# Designing an antibody Fv against SirA

The target is the response regulator SirA from Cystobacterineae.

Target sequence: MYEPTRHRVSAFLVDARGKACPAPIIELAKALRTHASVELWADDPAAWADLEAFGQATGHRIEWPADTQPILRAVIDRAERP

Starting Fv, numbered sequentially along each chain: VH: EVQLVESGGGLIQPGGSLRLSCSASEFDFSDYFFTWVRQAPGKGLEWVSIIFVEGWAKYADSVKGRFSISRDDSRNTLYLQMNSLRAEDTAVYYCARSEDDDDSDYADLSLDIWGQGTMVTVSS VL: QSALTQPPSASGSPGQSVTISCTGTRSDVGKLKYVSWYQQHPGKAPKLIISENGERASGVPARFSGSKSGNRASLTVSGLQTEDEADYYCSSRTNSPHLYVFGTGTKVTVL

Predicted structure:
Amino acid sequence: MYEPTRHRVSAFLVDARGKACPAPIIELAKALRTHASVELWADDPAAWADLEAFGQATGHRIEWPADTQPILRAVIDRAERP
Amino acid sequence: EVQLVESGGGLIQPGGSLRLSCSASEFDFSDYFFTWVRQAPGKGLEWVSIIFVEGWAKYADSVKGRFSISRDDSRNTLYLQMNSLRAEDTAVYYCARSEDDDDSDYADLSLDIWGQGTMVTVSS
Amino acid sequence: QSALTQPPSASGSPGQSVTISCTGTRSDVGKLKYVSWYQQHPGKAPKLIISENGERASGVPARFSGSKSGNRASLTVSGLQTEDEADYYCSSRTNSPHLYVFGTGTKVTVL
Repeated sequence: MYEPTRHRVSAFLVDARGKACPAPIIELAKALRTHASVELWADDPAAWADLEAFGQATGHRIEWPADTQPILRAVIDRAERP
Repeated sequence: EVQLVESGGGLIQPGGSLRLSCSASEFDFSDYFFTWVRQAPGKGLEWVSIIFVEGWAKYADSVKGRFSISRDDSRNTLYLQMNSLRAEDTAVYYCARSEDDDDSDYADLSLDIWGQGTMVTVSS
Repeated sequence: QSALTQPPSASGSPGQSVTISCTGTRSDVGKLKYVSWYQQHPGKAPKLIISENGERASGVPARFSGSKSGNRASLTVSGLQTEDEADYYCSSRTNSPHLYVFGTGTKVTVL
């Protein structure tokens, strides 16, 4: 096992660097329709606040990056509700 | 023809509640974002709220905590729940749509189709 | 103060060019990257004229054009006609919390 302490299916990547909000979150939402787990990359400073609001609105789980970085790299897991 | 039709306006006392509806026809509701815009008599346009996808929405500061936007894609209908109404909420309320295009650096939020509006009057 | 300021009025005779400015007056409007323009005749709903990508909306005459630079956008009507008498609004996104905002509006009068 390459990383035995992390048993995640590879997340579908949404690379939204260079895209202004709200586009990164719109693309994330579309990907979550067909993928249970999505990794989002974004570099608009507003993306942190938008992602937090999106998670609160939808109930999706967000794994935030451990360190502050100029690029947001988060993993979002789709909530089980219909 | 592509159409948006607002309903639910009327006369209400301060502190009251109203729910506006916006019915869509002749297009796929699920392909669009929806916006409420209001216009007080003799005044300019004021953005109120937008709903994207999956219940994610944004609100103008003047209505946060009092208004709630929602959508029912199965009924091709947009809603605006307005609570704790004030005299300054008196306006014609328009619904409008914007195309959901994820192939660009930005979603195009231009409001390409508008309803004709429904009047809300908040007065004692 | 409104985040987008327009002159309250503009006028011209038929055939003249009229330009309407839209100026970002708050830091949260940024460089006006995403500007759209709307026309509203009295008693009617607004109608999209110029989209955020700078193109005319479907059915809009070629005499309408938009431009932008820095914190200023402009709508120009080249060859004003009587039916162009209306109110005009610009609209833009804000930087945070990415609110959609309308300009103060300009009443265009055809003399």

Nothing here is measured experimentally; all structures and binding effects are computational predictions.

## Heavy-chain CDR-H2 and neighbouring loops

The first variant applies heavy-chain Trp56Arg and Asp105Thr to the starting design, the initial template. Trp56 lies against target Pro22, Ile25, Asp50 and Phe54, while Asp105 grazes target Lys19 and Ala23. With these edits, predicted binding appears greatly diminished. The complex cannot be modelled reliably. Replacing a broad ring with a charge on a mostly nonpolar patch is the likely cause, though neither edit is tested alone.

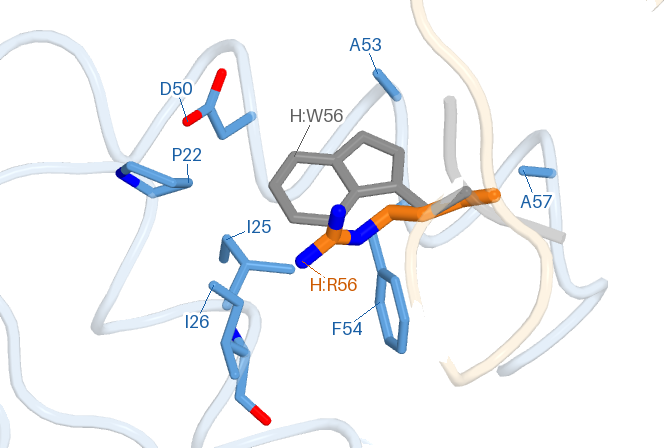
Heavy-chain Trp56Arg laid onto the earlier pose, with the old side chain gray, the new one orange and target residues, including Pro22, Ile25 and Phe54, blue. Only one of the repeated predictions is pictured each time, with dashes for its possible hydrogen bonds; the text goes by what most predictions agree on, which may be fewer bonds.

Heavy-chain Val53Asp comes with light-chain His98Lys. Val53 skims target Ala29 and Arg33, and His98 has no lasting contact. Think of the pair as neutral for predicted binding, so the template stays. Heavy-chain Asp53 forms a salt bridge to target Arg33 as heavy-chain Glu54 loses its own, which suggests an even trade.

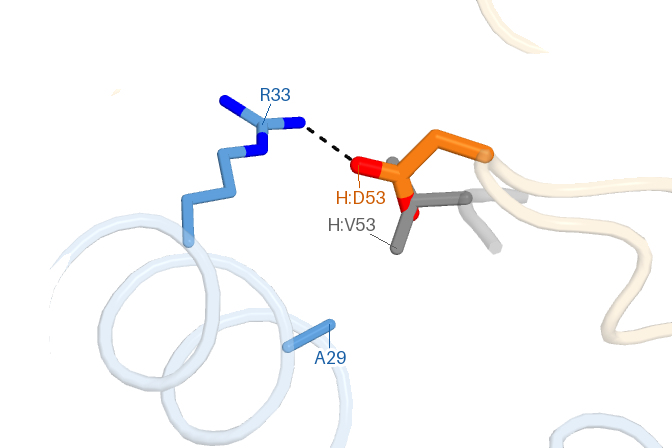
Heavy-chain Val53Asp beside target Ala29 and Arg33.

Heavy-chain Phe33His, Trp56Tyr and Lys58Trp alter, respectively, a contact with target Ile26, the ring over the target's Pro22 patch and a salt bridge to target Asp50. Computed binding is far worse than the template's. No dependable pose emerges, so blame cannot be apportioned, but disturbing nonpolar and ionic anchors together is probably too much.

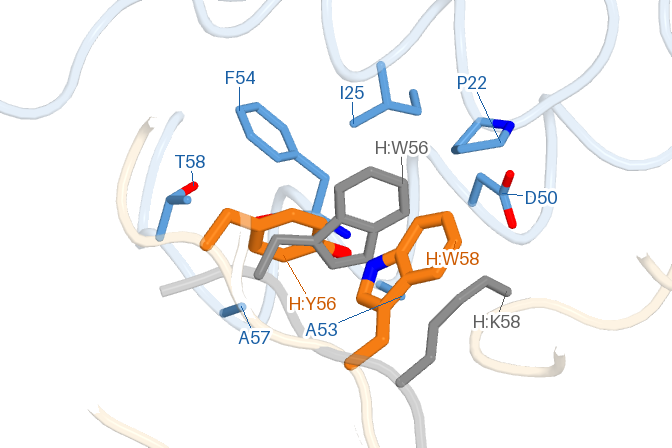
Heavy-chain Trp56Tyr and Lys58Trp near target Pro22, Ile25, Asp50 and Phe54.

Heavy-chain Gly55Ile and Ser104Leu enlarge a glycine that brushes target Ala57 and a serine with no stable partner. In their presence, modelled binding appears unaffected, and neither is kept. Heavy-chain Ile55 reaches target Ala57 and Thr58, apparently to little benefit, while heavy-chain Leu104 stays unengaged.

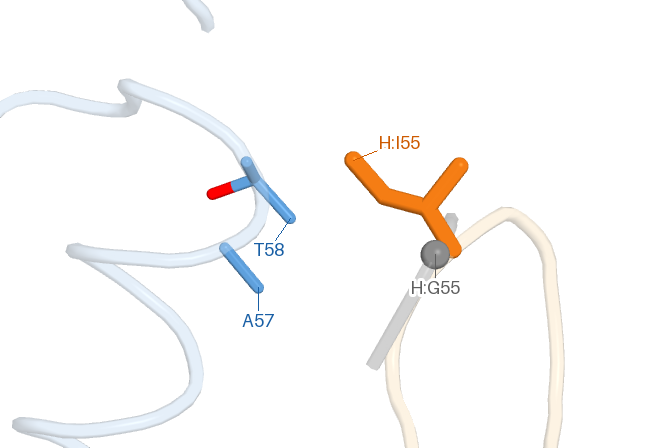
Heavy-chain Gly55Ile beside target Ala57 and Thr58.

## CDR-H3 and CDR-L3 around target Pro22

Heavy-chain Ser104Tyr joins light-chain Arg93Phe and His98Lys. Of the old residues, only Arg93 meets the target, lightly, at Cys21 and Pro22. Think of this set as a predicted downgrade. The pose moves: light-chain Lys98 hydrogen-bonds to the target Cys21 backbone, but neither new ring finds a partner. Heavy-chain Glu54 loses its bridge to target Arg33, which may contribute to the decline.

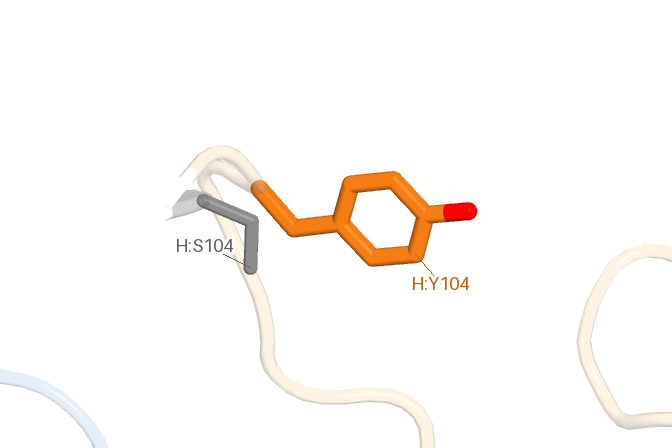
Heavy-chain Ser104Tyr, with no target residue near enough to draw.

Heavy-chain Ala107Val is paired with light-chain Leu99Pro. Ala107 only just reaches target Ala23 and Ile26, and Leu99 makes no consistent contact. Predicted binding is better than the template's, and this variant becomes the template. Heavy-chain Val107 nestles against target Pro22, Ala23 and Ile26, and heavy-chain Asp105 gains a bridge to target Lys19. Valine plausibly fills a nonpolar gap, though the proline, without a steady contact here, could help by stiffening its loop.

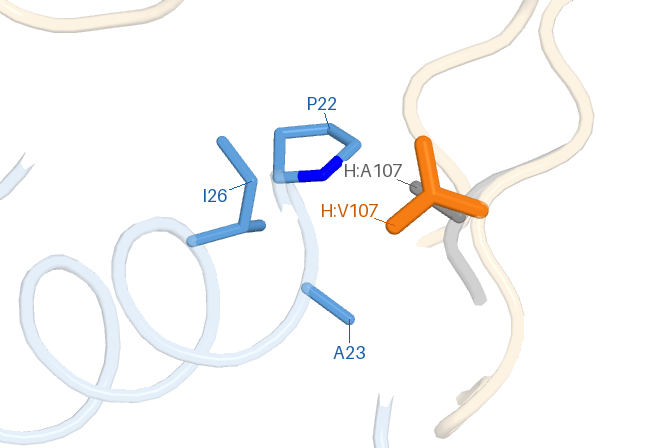
Heavy-chain Ala107Val with target Pro22, Ala23 and Ile26.

Heavy-chain Val107Ala and Leu109Glu change that valine and a leucine resting on target Pro22. With both present, computed binding appears diminished. Heavy-chain Ala107 loses contact, and Glu109 of the same chain merely grazes target Pro22 and Ile26. A methyl group and a carboxylate probably cover this nonpolar surface poorly.

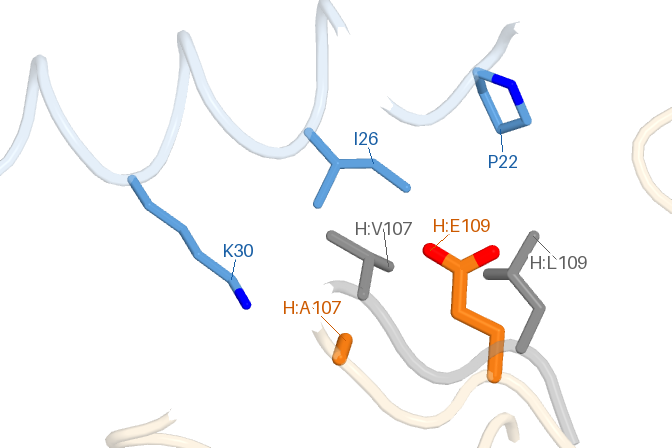
Heavy-chain Val107Ala and Leu109Glu near target Pro22, Ile26 and Lys30, with the old binder laid onto the new pose.

Heavy-chain Phe33Leu and Leu109Ala shorten side chains that touch target Ile26 and Pro22, respectively. Think of them as a downgrade to modelled binding. Neither replacement holds a contact, and heavy-chain Val107 slips off target Pro22 and Ala23. Salt bridges also rearrange, but the losses suggest that these hydrophobic residues support one another.

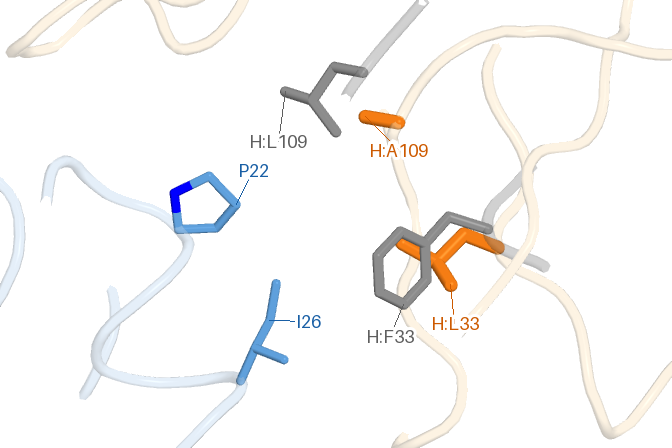
Heavy-chain Phe33Leu and Leu109Ala with target Pro22 and Ile26.

## The edges of the interface

Light-chain Asn95Asp and Pro97His replace residues with no regular target contact. Binding after these edits is predicted to be better than the template's, and both carry forward. Light-chain Asp95 lightly meets target Asp44 and Ala46, and light-chain His97 brushes target Ala49, while heavy-chain Asp100 loses its bridge to target Lys30. These contacts do not explain the gain.

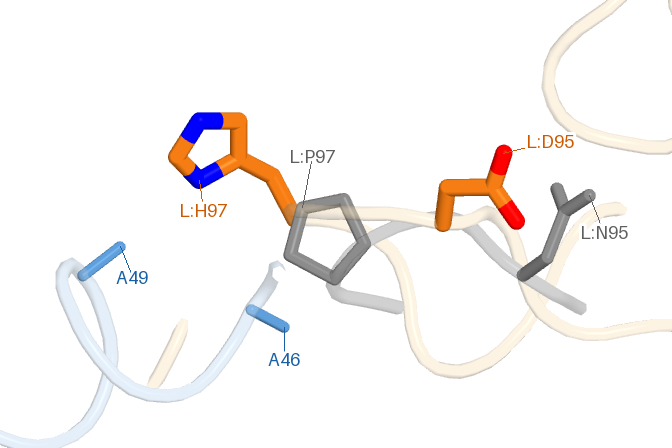
Light-chain Pro97His and Asn95Asp near target Ala46 and Ala49.

Heavy-chain Asp28Thr and Ser104Ile also change unengaged residues. In their presence, predicted binding appears unaffected, so the template stands. Heavy-chain Thr28 stays free, while heavy-chain Ile104 leans on target Glu27 and makes a backbone hydrogen bond to target Lys19. Heavy-chain Asp100 regains target Lys30. Added contacts evidently need not improve the prediction.

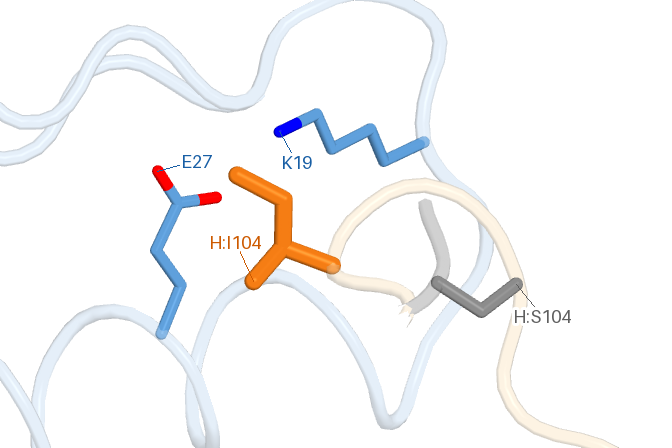
Heavy-chain Ser104Ile beside target Lys19 and Glu27.

Heavy-chain Gly55Ile and Leu109Lys accompany light-chain Tyr34Leu. The old residues meet target Ala57 (faintly), Pro22 and Ala20, respectively. Think of this combination as a large predicted downgrade. Heavy-chain Ile55 again reaches target Ala57 and Thr58, but the other replacements lose contact. Since that isoleucine is tolerated in an earlier variant, losing the leucine and tyrosine contacts is the likelier cause.

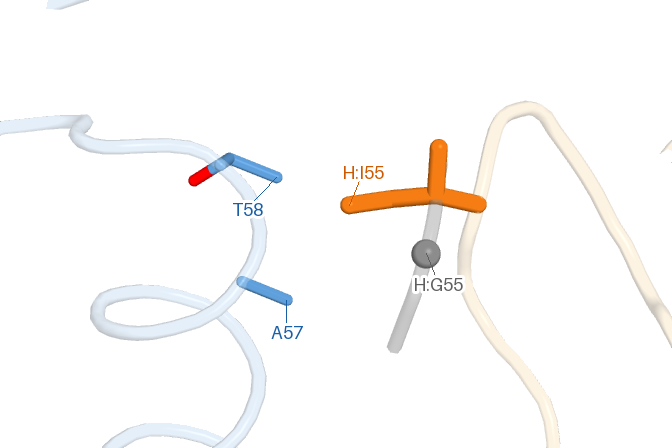
Heavy-chain Gly55Ile with target Ala57 and Thr58.

## Heavy-chain loops along the target's Lys30 helix

Heavy-chain Phe33Met, Gly55Phe and Ser104Ile come together. Phe33 sits against target Ile26, Gly55 skims target Ala57, and Ser104 is unengaged. Computed binding is better than the template's, and all three edits are kept. Met33 and Phe55 retain their predecessors' contacts, while heavy-chain Ile104 settles among target Phe12, Glu27, Lys30 and Ala31. Heavy-chain Phe52 and Glu54 gain contacts, although heavy-chain Val107 leaves target Pro22. Burying the isoleucine may help, but its earlier neutral showing suggests that the accompanying edits matter.

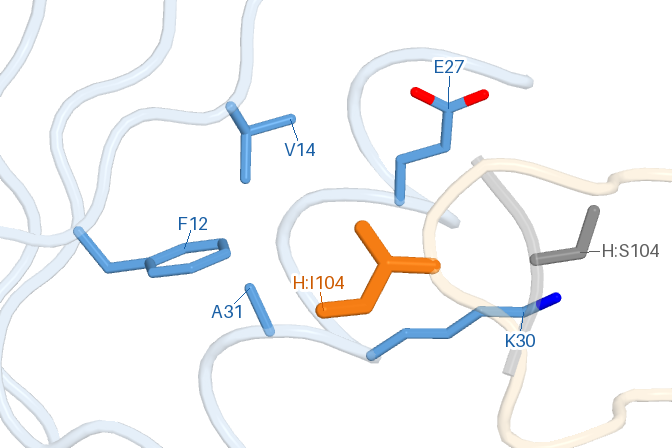
Heavy-chain Ser104Ile among target Phe12, Val14, Glu27, Lys30 and Ala31, with the old binder laid onto the new pose.

Heavy-chain Met33Phe and Asp100Glu alter a contact with target Ile26 and a salt bridge that now runs to target Arg33. With these edits, modelled binding appears sharply diminished. Heavy-chain Phe33 still touches target Ile26, but the binder moves and heavy-chain Glu100 pairs with target Lys30, which heavy-chain Asp101 loses. The longer acid may upset the charge network, though the restored ring could share responsibility.

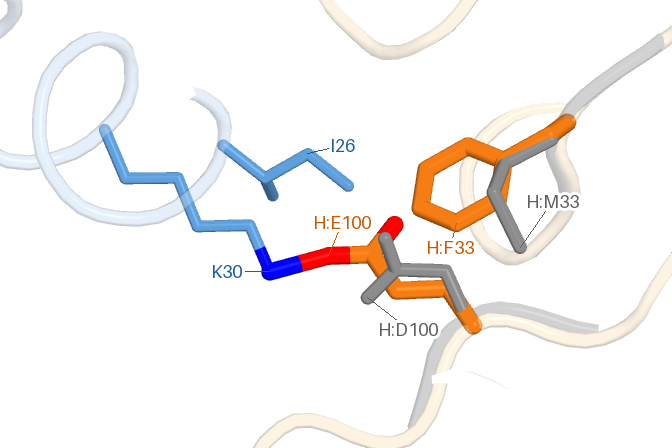
Heavy-chain Asp100Glu and Met33Phe near target Ile26 and Lys30, with the old binder laid onto the new pose.

Heavy-chain Phe55Met and Asp100Phe replace a ring grazing target Ala57 and the same acid paired with target Arg33. Think of the pair as a downgrade to predicted binding. In an altered pose, heavy-chain Met55 still grazes target Ala57, and heavy-chain Phe100 lies against target Ile26 and Lys30. Heavy-chain Glu54 also loses target Arg33, so the new contacts probably fail to repay the lost charge pairing.

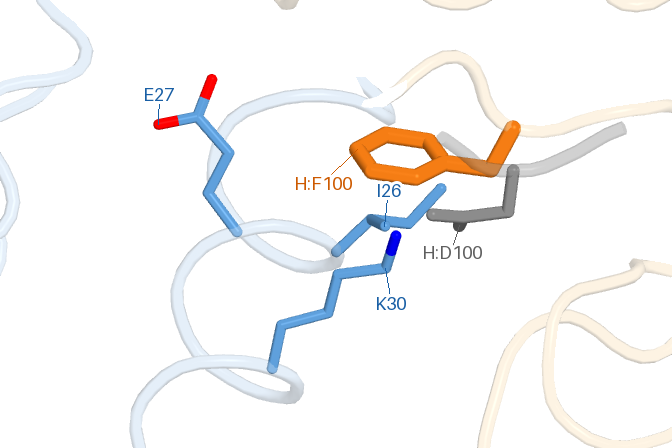
Heavy-chain Asp100Phe near target Ile26, Glu27 and Lys30, with the old binder laid onto the new pose.

Heavy-chain Asp100Gly, Asp102Gly and Ile104Leu change acids bridging to target Arg33 and the isoleucine lodged by target Phe12. Expected binding is far worse than the template's. The binder repositions, both bridges vanish, heavy-chain Leu104 meets target Ile26 and Glu27, and heavy-chain Trp56 leaves target Pro22. Lost charges, a more flexible loop and different side-chain branching may all contribute.

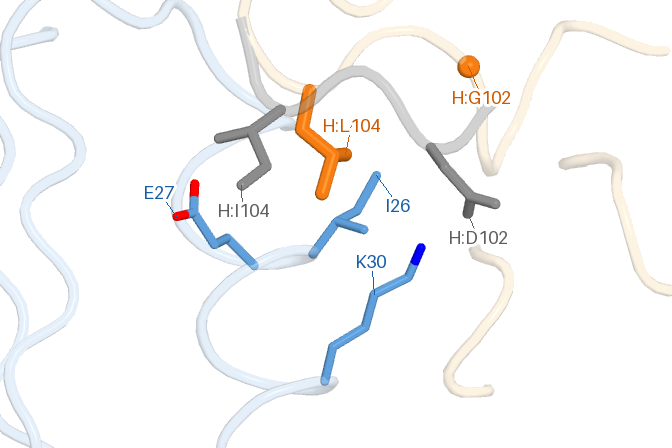
Heavy-chain Ile104Leu and Asp102Gly near target Ile26, Glu27 and Lys30, with the old binder laid onto the new pose.

## The whole interface

The best design carries heavy-chain Phe33Met, Gly55Phe, Ser104Ile and Ala107Val with light-chain Asn95Asp, Pro97His and Leu99Pro. It is predicted to bind far better than the start, through a confidently modelled interface.

Final sequence: VH: EVQLVESGGGLIQPGGSLRLSCSASEFDFSDYMFTWVRQAPGKGLEWVSIIFVEFWAKYADSVKGRFSISRDDSRNTLYLQMNSLRAEDTAVYYCARSEDDDDIDYVDLSLDIWGQGTMVTVSS VL: QSALTQPPSASGSPGQSVTISCTGTRSDVGKLKYVSWYQQHPGKAPKLIISENGERASGVPARFSGSKSGNRASLTVSGLQTEDEADYYCSSRTDSHHPYVFGTGTKVTVL

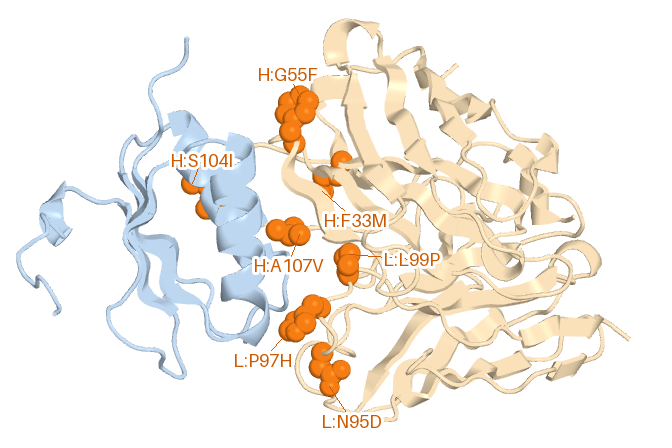
The final complex, with the target pale blue, the binder pale orange and side chains that differ from the start as orange spheres.

The predictions favor nonpolar cover over target Pro22, Ala23, Ile25 and Ile26, supplied by aromatic heavy-chain Phe52 and Trp56 and hydrophobic heavy-chain Met33, Val107 and Leu109. Heavy-chain Ile104 can extend this cover toward target Phe12. Light-chain Tyr34 and Arg93 hold target Ala20, while light-chain His97 and Pro99 end up against target Ala46 and Pro22, respectively.

They also favor matched charges: heavy-chain Glu54 and aspartates 100 to 102 facing target Lys30 and Arg33, and heavy-chain Lys58 facing target Asp50. Although every variant combines edits, the predictions argue against shrinking or charging the central hydrophobic residues, replacing heavy-chain Asp100 even with glutamate, or treating extra peripheral contact as a gain in itself.